Designing a minibinder for a tick WD40 domain protein

The binder covers a surface of β-strands and connecting loops on a WD40 domain protein from Ixodidae, the hard ticks. This surface offers backbone groups for hydrogen bonding, hydrophobic side chains and scattered charges. All structures here are computed, so every effect on binding is a prediction rather than a measurement.

Target sequence: MGSTCSIRRSRKRASMATDSADSAGVRWPYLTERLEQHQGGINCLSLSEDHSLLVSGSEDGRVLMWSSQSTPVELLGTLSGHAGYVTHCTVHGNFVLTGSADGTLRKWSIVDAKCVHIFVGHGARVNRVLCTGDLVLSTSHDKTARAWRFYADLDEQVRLFC

Starting binder: QSLAILRRIANNIPEQLPSDFNGYVEMKEEENEDGTSTMELAIRRYDDDDDDDDDDGEVLMIIKLTQDKDGKVTLTVSRPLQ

This is the structural model for those sequences.
Amino acid sequence: MGSTCSIRRSRKRASMATDSADSAGVRWPYLTERLEQHQGGINCLSLSEDHSLLVSGSEDGRVLMWSSQSTPVELLGTLSGHAGYVTHCTVHGNFVLTGSADGTLRKWSIVDAKCVHIFVGHGARVNRVLCTGDLVLSTSHDKTARAWRFYADLDEQVRLFC
Amino acid sequence: QSLAILRRIANNIPEQLPSDFNGYVEMKEEENEDGTSTMELAIRRYDDDDDDDDDDGEVLMIIKLTQDKDGKVTLTVSRPLQ
């Protein structure tokens, strides 16, 4: 459960949503941008640690990477390859990890938007993906949790490990 | 009904913040009379042990998720101008 959430009913105070819609001592105008490149609705969202990269996953199976540092917000790349909707995404270092209804996880390079590894083994949609160090953990509707190596793509250079 | 979907999407943000992030995420949700629902996340940084800054925490970004009557979730990002 998100522990930092503050849930409030019906906040029509413009101070939050519309930001000083009222004005006068406006301390900070905001640039507001609607991000509309997805064909379907958004199903997951993740933000990099330095808040410079926003990642959105869609019901259409694509994941979009957005620069939150540019004006306007710039689409940096499209991560295509999942055969089902994207259920979960997370940013880890220079990579994005995604889980999908297609039963796979994928690891993507932020720099060139390429899929560098596909984690195959779950028998049903992947629900959550967690990454810490070299350990990737996933849960699935197949009633299992699995552990994977984050650097498994480097094993292609030395196939003797797996 | 629609707020459950928005909450699920939004909760990923605070759950993935680094443990050393000097700030917090403020979440605000609303069901509008026109049938849309919104979830707004304000990512704020506060600067130290001065507790008088809680209501003045610097807004780094506001992420707004809107679910329309058809169930489509769209994304709006607001950032302070320099």

The binder's fourth strand pairs with the target backbone along Leu31, Glu33 and Leu35, while its first helix lies over target Asn43 to Ser46. Each variant is made from the best design so far and compared with it. Below, residues belong to the binder unless marked as the target's.

Q: Thr76, in the fourth strand, only grazes target Thr32, Glu33 and Arg34. What does Thr76→Asp do?

A: The variant ranks about the same and is not kept. Asp76 forms a salt bridge with target Arg34, but the cost of removing water from the charges may cancel the benefit.

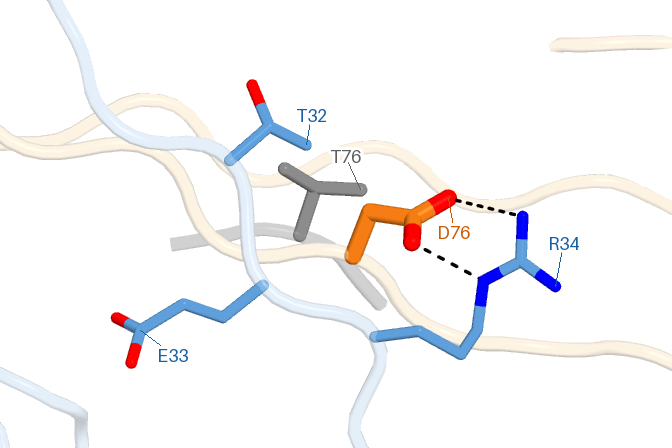
Thr76→Asp beside target Thr32, Glu33 and Arg34, with the old side chain gray, the new one orange and target residues blue. Dashes in these pictures mark polar contacts in a single prediction; only those that persist from model to model count as bonds in the text.

Q: Loop residue Phe21 rests on target His51, third-strand Met61 touches target Leu47, and fourth-strand Lys72 skims target Gly40 and Gly41. How does Phe21→Thr + Met61→Leu + Lys72→Tyr fare?

A: It ranks worse and is dropped. Leu61 touches target Leu47 and Ser68, and Tyr72 meets target Gly40, but Thr21 has no lasting contact. Losing the aromatic ring may matter, though no mutation is tested alone.

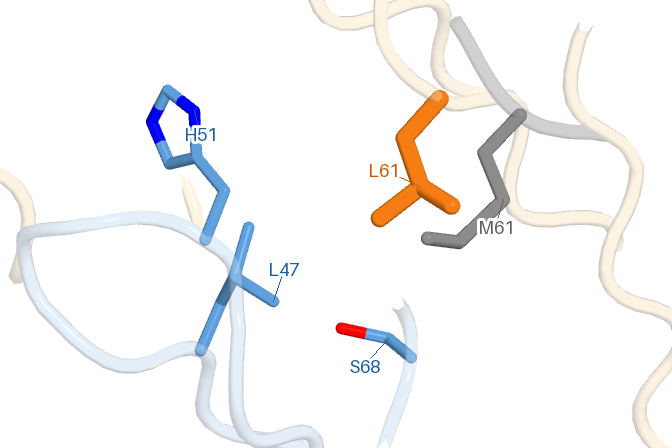
Met61→Leu near target Leu47, His51 and Ser68.

Q: In the first helix, Asn11 has no stable partner on the target, while Ile13 sits against target Leu45 and Ser46. First-strand Glu26 brushes target Arg8. What follows from Asn11→Ala + Ile13→Tyr + Glu26→Ser?

A: A large predicted loss rules it out. The binder cannot be placed reliably, so its new contacts are unknown. Tyrosine may be too bulky for the space Ile13 fills, but the other mutations could contribute.

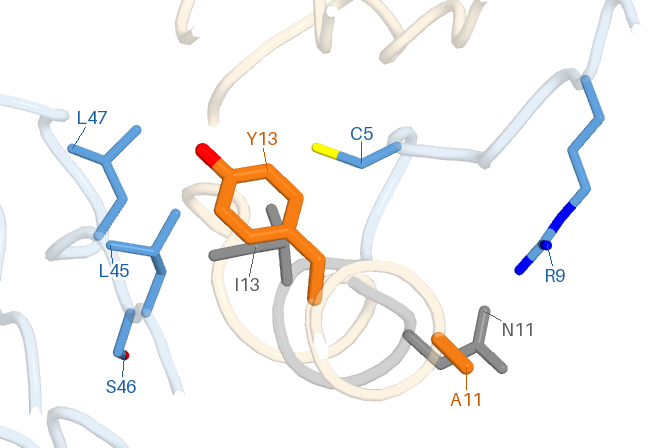
Ile13→Tyr + Asn11→Ala with target Cys5, Arg9, Leu45, Ser46 and Leu47.

Q: Leu81, just past the fourth strand, shares a backbone hydrogen bond with target Pro29 and lies against both it and target Leu31. What does Leu81→Ile do?

A: The rank hardly moves, and leucine stays. Ile81 preserves those contacts and adds target Tyr30, suggesting that either branched shape fits.

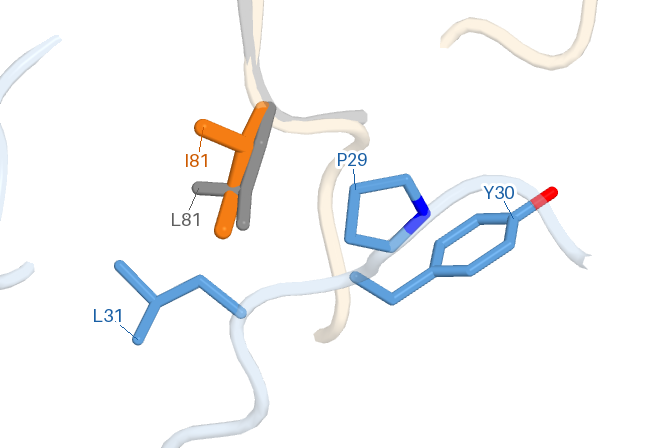
Leu81→Ile beside target Pro29, Tyr30 and Leu31.

Q: Helix residue Ile9 touches target Asn43 and Cys44, and second-strand Arg44 has no lasting target contact. Fourth-strand Leu75 pairs with the backbone of target Leu35 and nestles among target Leu35, Ile42 and Leu45. How does Ile9→Leu + Arg44→Asn + Leu75→Met rank?

A: It ranks far lower and is discarded. Leu9 keeps the same partners and Met75 reaches target Leu54, but the binder shifts. Position 75 loses its backbone hydrogen bond, and Arg8 loses its bond to the backbone of target Asn43. These losses plausibly hurt, though no single mutation can be blamed.

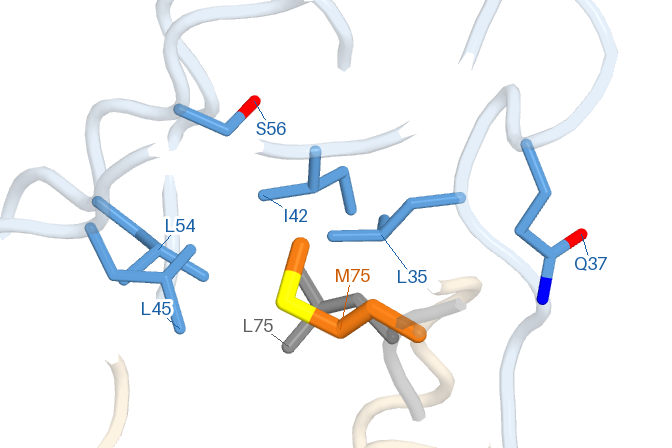
Leu75→Met among target Leu35, Ile42, Leu45 and Leu54.

Q: Helix residue Asn12 hydrogen-bonds to the backbone of target Leu45 and Cys89, third-strand Ile62 touches target Tyr30, and Leu75 occupies its hydrophobic patch. What about Asn12→Leu + Ile62→Val + Leu75→Phe?

A: This is predicted to diminish binding and is not kept. Leu12 touches target Cys44 and His88 but cannot replace the amide's hydrogen bonds, and Val62 loses target Tyr30. Phe75 extends to target Leu54 and Ser56 but loses its backbone pairing. The added packing apparently fails to compensate.

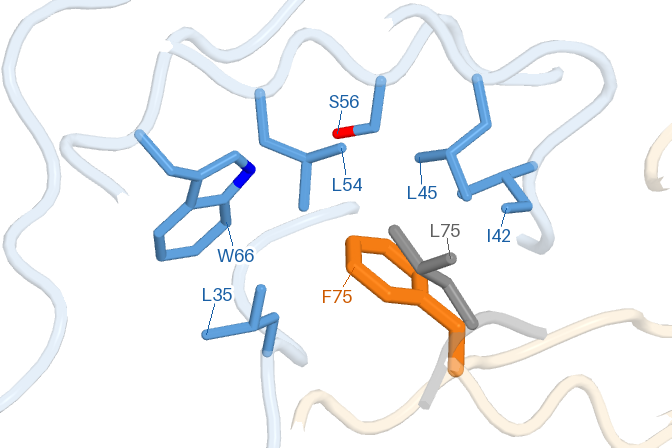
Leu75→Phe among target Leu35, Ile42, Leu45, Leu54, Ser56 and Trp66.

Q: Asn11 makes no persistent contact with the target. What is the effect of Asn11→Met?

A: The predicted effect is neutral, so asparagine remains. Met11 also finds no partner, which probably explains the result, although Ile62 slips off target Tyr30.

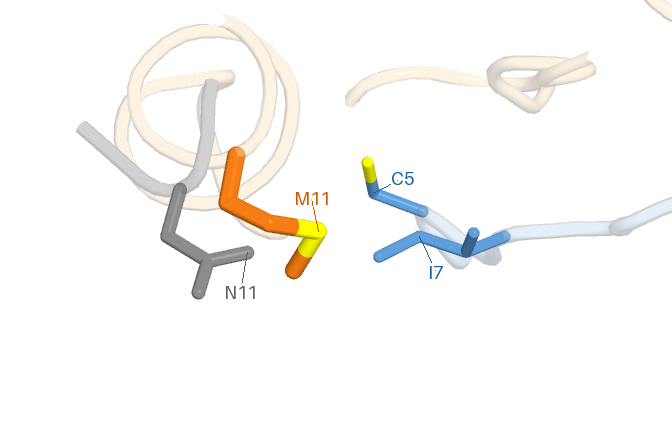
Asn11→Met with target Cys5 and Ile7.

Q: Glu40, in the second strand, has no regular partner on the target. How does Glu40→Ser fare?

A: It ranks about level and is set aside. Ser40 is likewise unengaged. The binder shifts and Ile62 again leaves target Tyr30, suggesting that this contact is dispensable.

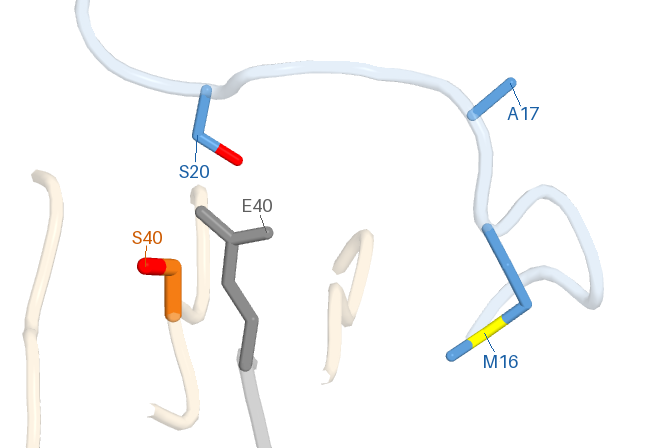
Glu40→Ser with target Met16, Ala17 and Ser20.

Q: Pro18, in the loop after the first helix, leans on target Glu49. What does Pro18→Glu do?

A: There is no clear predicted change, and proline stays. Glu18 lies against target Glu49 despite their like charges. The binder shifts, Ile13 gains target Leu47, and Gln16 loses its bond to target Cys89, so gains and losses may balance.

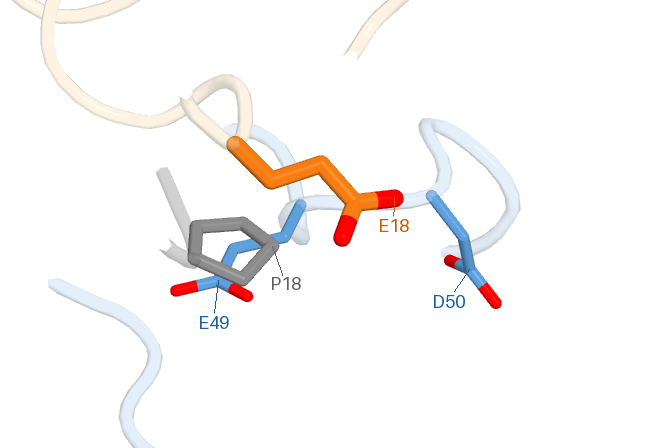
Pro18→Glu near target Glu49 and Asp50.

Q: Leu81 lies against target Pro29 and Leu31. How does Leu81→Met compare?

A: It ranks much the same and is not adopted. Like isoleucine, methionine keeps the backbone bond and adds target Tyr30, so this site seems to accept several hydrophobic shapes.

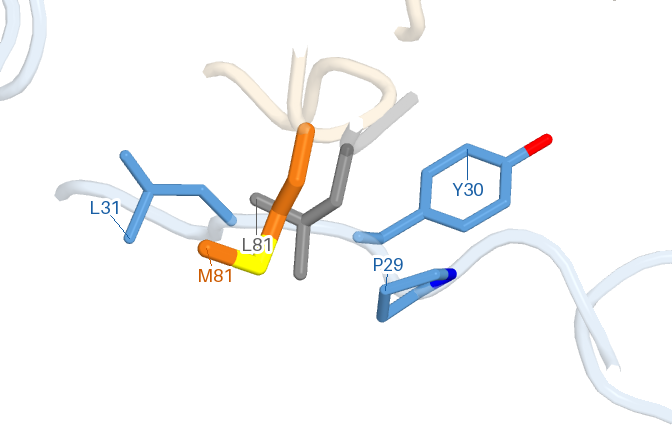
Leu81→Met beside target Pro29, Tyr30 and Leu31.

Q: In the first helix, Glu15 forms a salt bridge with target Arg128, and Gln16 hydrogen-bonds to target Ser46, Thr90 and Cys89. Met61 touches target Leu47. What comes of Glu15→Ser + Gln16→Ser + Met61→Leu?

A: The variant ranks better and becomes the best design so far. Ser16 hydrogen-bonds to the backbone of target Leu47, Ile13 also meets that residue, and Leu61 touches target Ser68. Ser15 has no lasting partner, Phe21 leaves target His51, and Arg79 trades its salt bridge with target Glu33 for a hydrogen bond to target Thr71. Shorter side chains may seat the helix more snugly, but the credit belongs to the whole set.

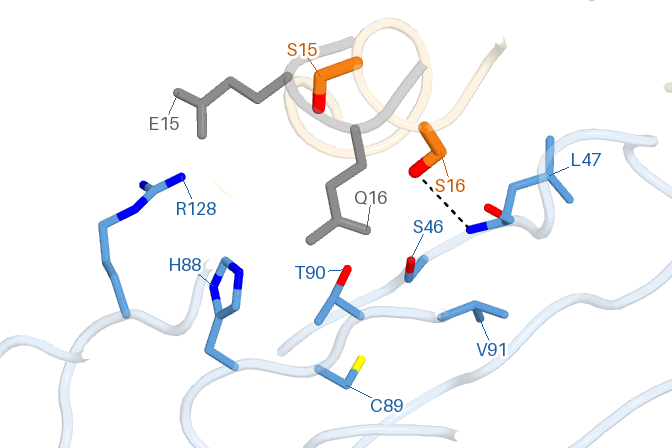
Gln16→Ser + Glu15→Ser with target Ser46, Leu47, Cys89, Thr90 and Arg128.

Q: First-strand Tyr24 now rests on target Arg8. What does Tyr24→Phe do?

A: The rank holds steady, and tyrosine is retained. Phe24 touches target Ser6 and Arg8, and Met27 meets target Ile7. The hydroxyl appears to matter little.

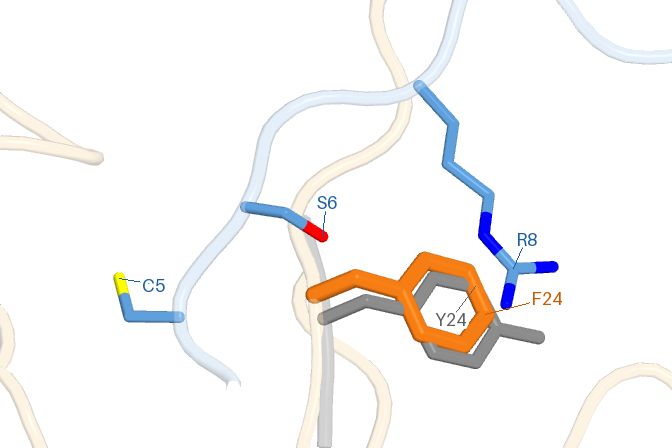
Tyr24→Phe near target Cys5, Ser6 and Arg8.

Q: Third-strand Leu65 only just reaches target Leu45. What is the effect of Leu65→Met?

A: The predicted effect is negative, so leucine stays. Met65 settles against target Leu45, but the binder shifts, taking Leu17 off target Cys5 and Lys72 off target Gly41. Although Arg79 regains its salt bridge, the longer side chain may disturb the overall fit.

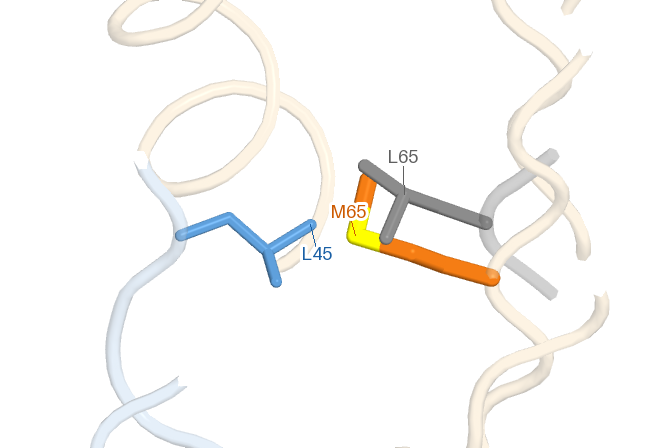
Leu65→Met beside target Leu45.

Q: Ile5, early in the first helix, has no consistent target contact. How does Ile5→Lys fare?

A: It is predicted to boost binding and is carried forward. Lys5 forms a salt bridge with target Glu59. With no other mutation present, the likely reason is that the long, positive side chain reaches an acidic partner that isoleucine cannot use.

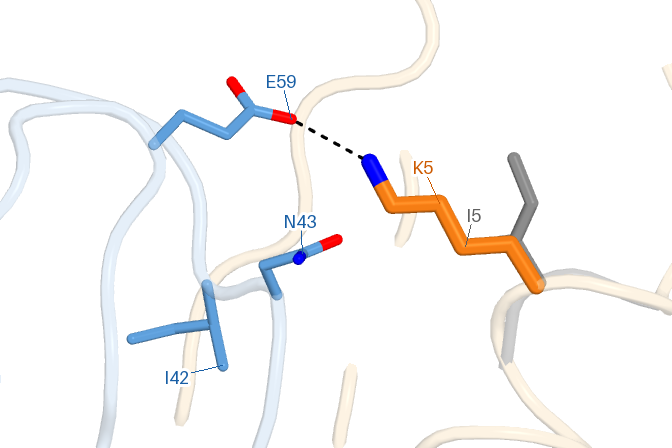
Ile5→Lys with target Ile42, Asn43 and Glu59.

Q: Lys72 touches target Gly41, and Leu75 touches target Leu35 and Leu45. Fourth-strand Arg79, once more salt-bridged to target Glu33, also bonds to the backbone of target Leu31, Ser68 and Ser70. What about Lys72→Leu + Leu75→Met + Arg79→Phe?

A: It ranks lower and is dropped. Backbone pairing survives and each new side chain packs more widely, with Phe79 against target Leu31, Ser70, Thr71 and Val73. Losing arginine's salt bridge and side-chain hydrogen bonds is a plausible cause, though Met75 also appears in an earlier losing variant.

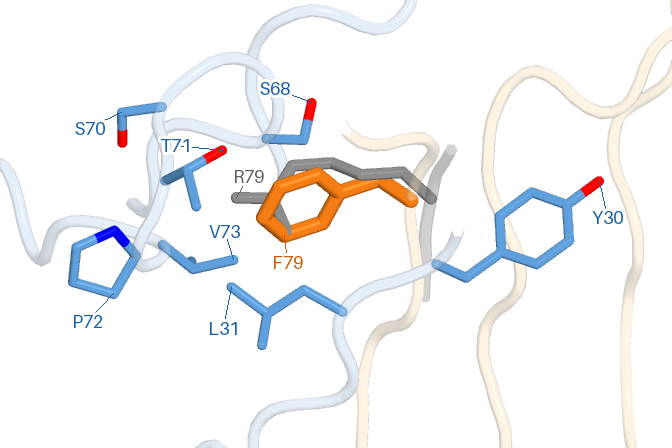
Arg79→Phe among target Leu31, Ser68, Ser70, Thr71 and Val73.

Q: Third-strand Leu60 touches target His51, Thr76 grazes target Thr32 to Arg34, and Leu81 covers target Pro29 to Leu31. How does Leu60→Ile + Thr76→Asp + Leu81→Ile rank?

A: It ranks about equal and is not kept. Both isoleucines preserve the existing contacts, and Thr74 meets target Arg34. Asp76 again forms a salt bridge with that arginine, to no evident advantage.

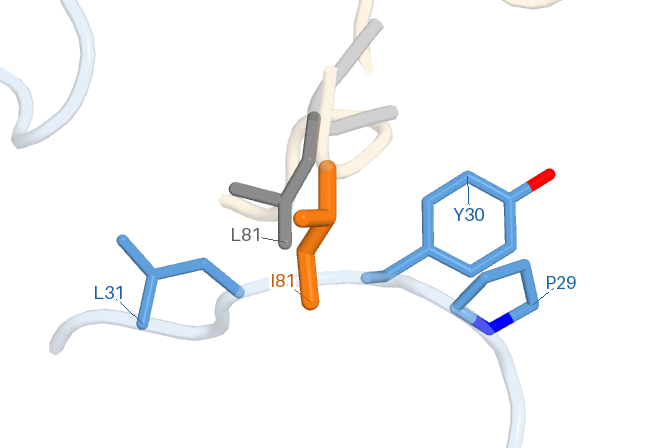
Leu81→Ile with target Pro29, Tyr30 and Leu31.

The best design overall carries Ile5→Lys + Glu15→Ser + Gln16→Ser + Met61→Leu. It ranks far better than the start, and its interface is predicted with confidence.

Final binder: QSLAKLRRIANNIPSSLPSDFNGYVEMKEEENEDGTSTMELAIRRYDDDDDDDDDDGEVLLIIKLTQDKDGKVTLTVSRPLQ

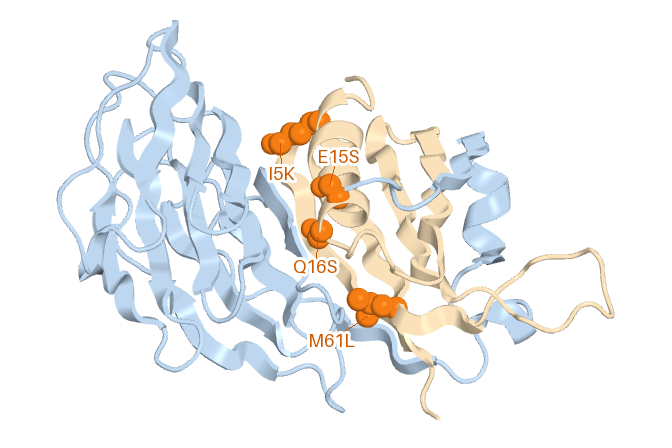
The final complex, with the target pale blue, the binder pale orange and side chains that differ from the start as orange spheres.

The predictions favor a binder whose fourth strand pairs with the target backbone through Val73, Leu75, Val77 and Arg79. Leucine suits the hydrophobic patch at position 75, arginine at 79 serves target Glu33 and the nearby loop backbone, and position 81 accepts leucine, isoleucine or methionine. On the helix, they favor lysine at 5 facing target Glu59, hydrogen-bonding side chains at 8 and 12, and aliphatic ones at 9 and 13. Serines at 15 and 16 with leucine at 61 are favored as a set.

The predictions disfavor methionine at 65 and, judging only from combined mutations, tyrosine at 13, methionine or phenylalanine at 75, and hydrophobic replacements for Asn12 or Arg79. An added contact does not guarantee a predicted gain, especially when it comes at the expense of hydrogen bonds to the target's backbone.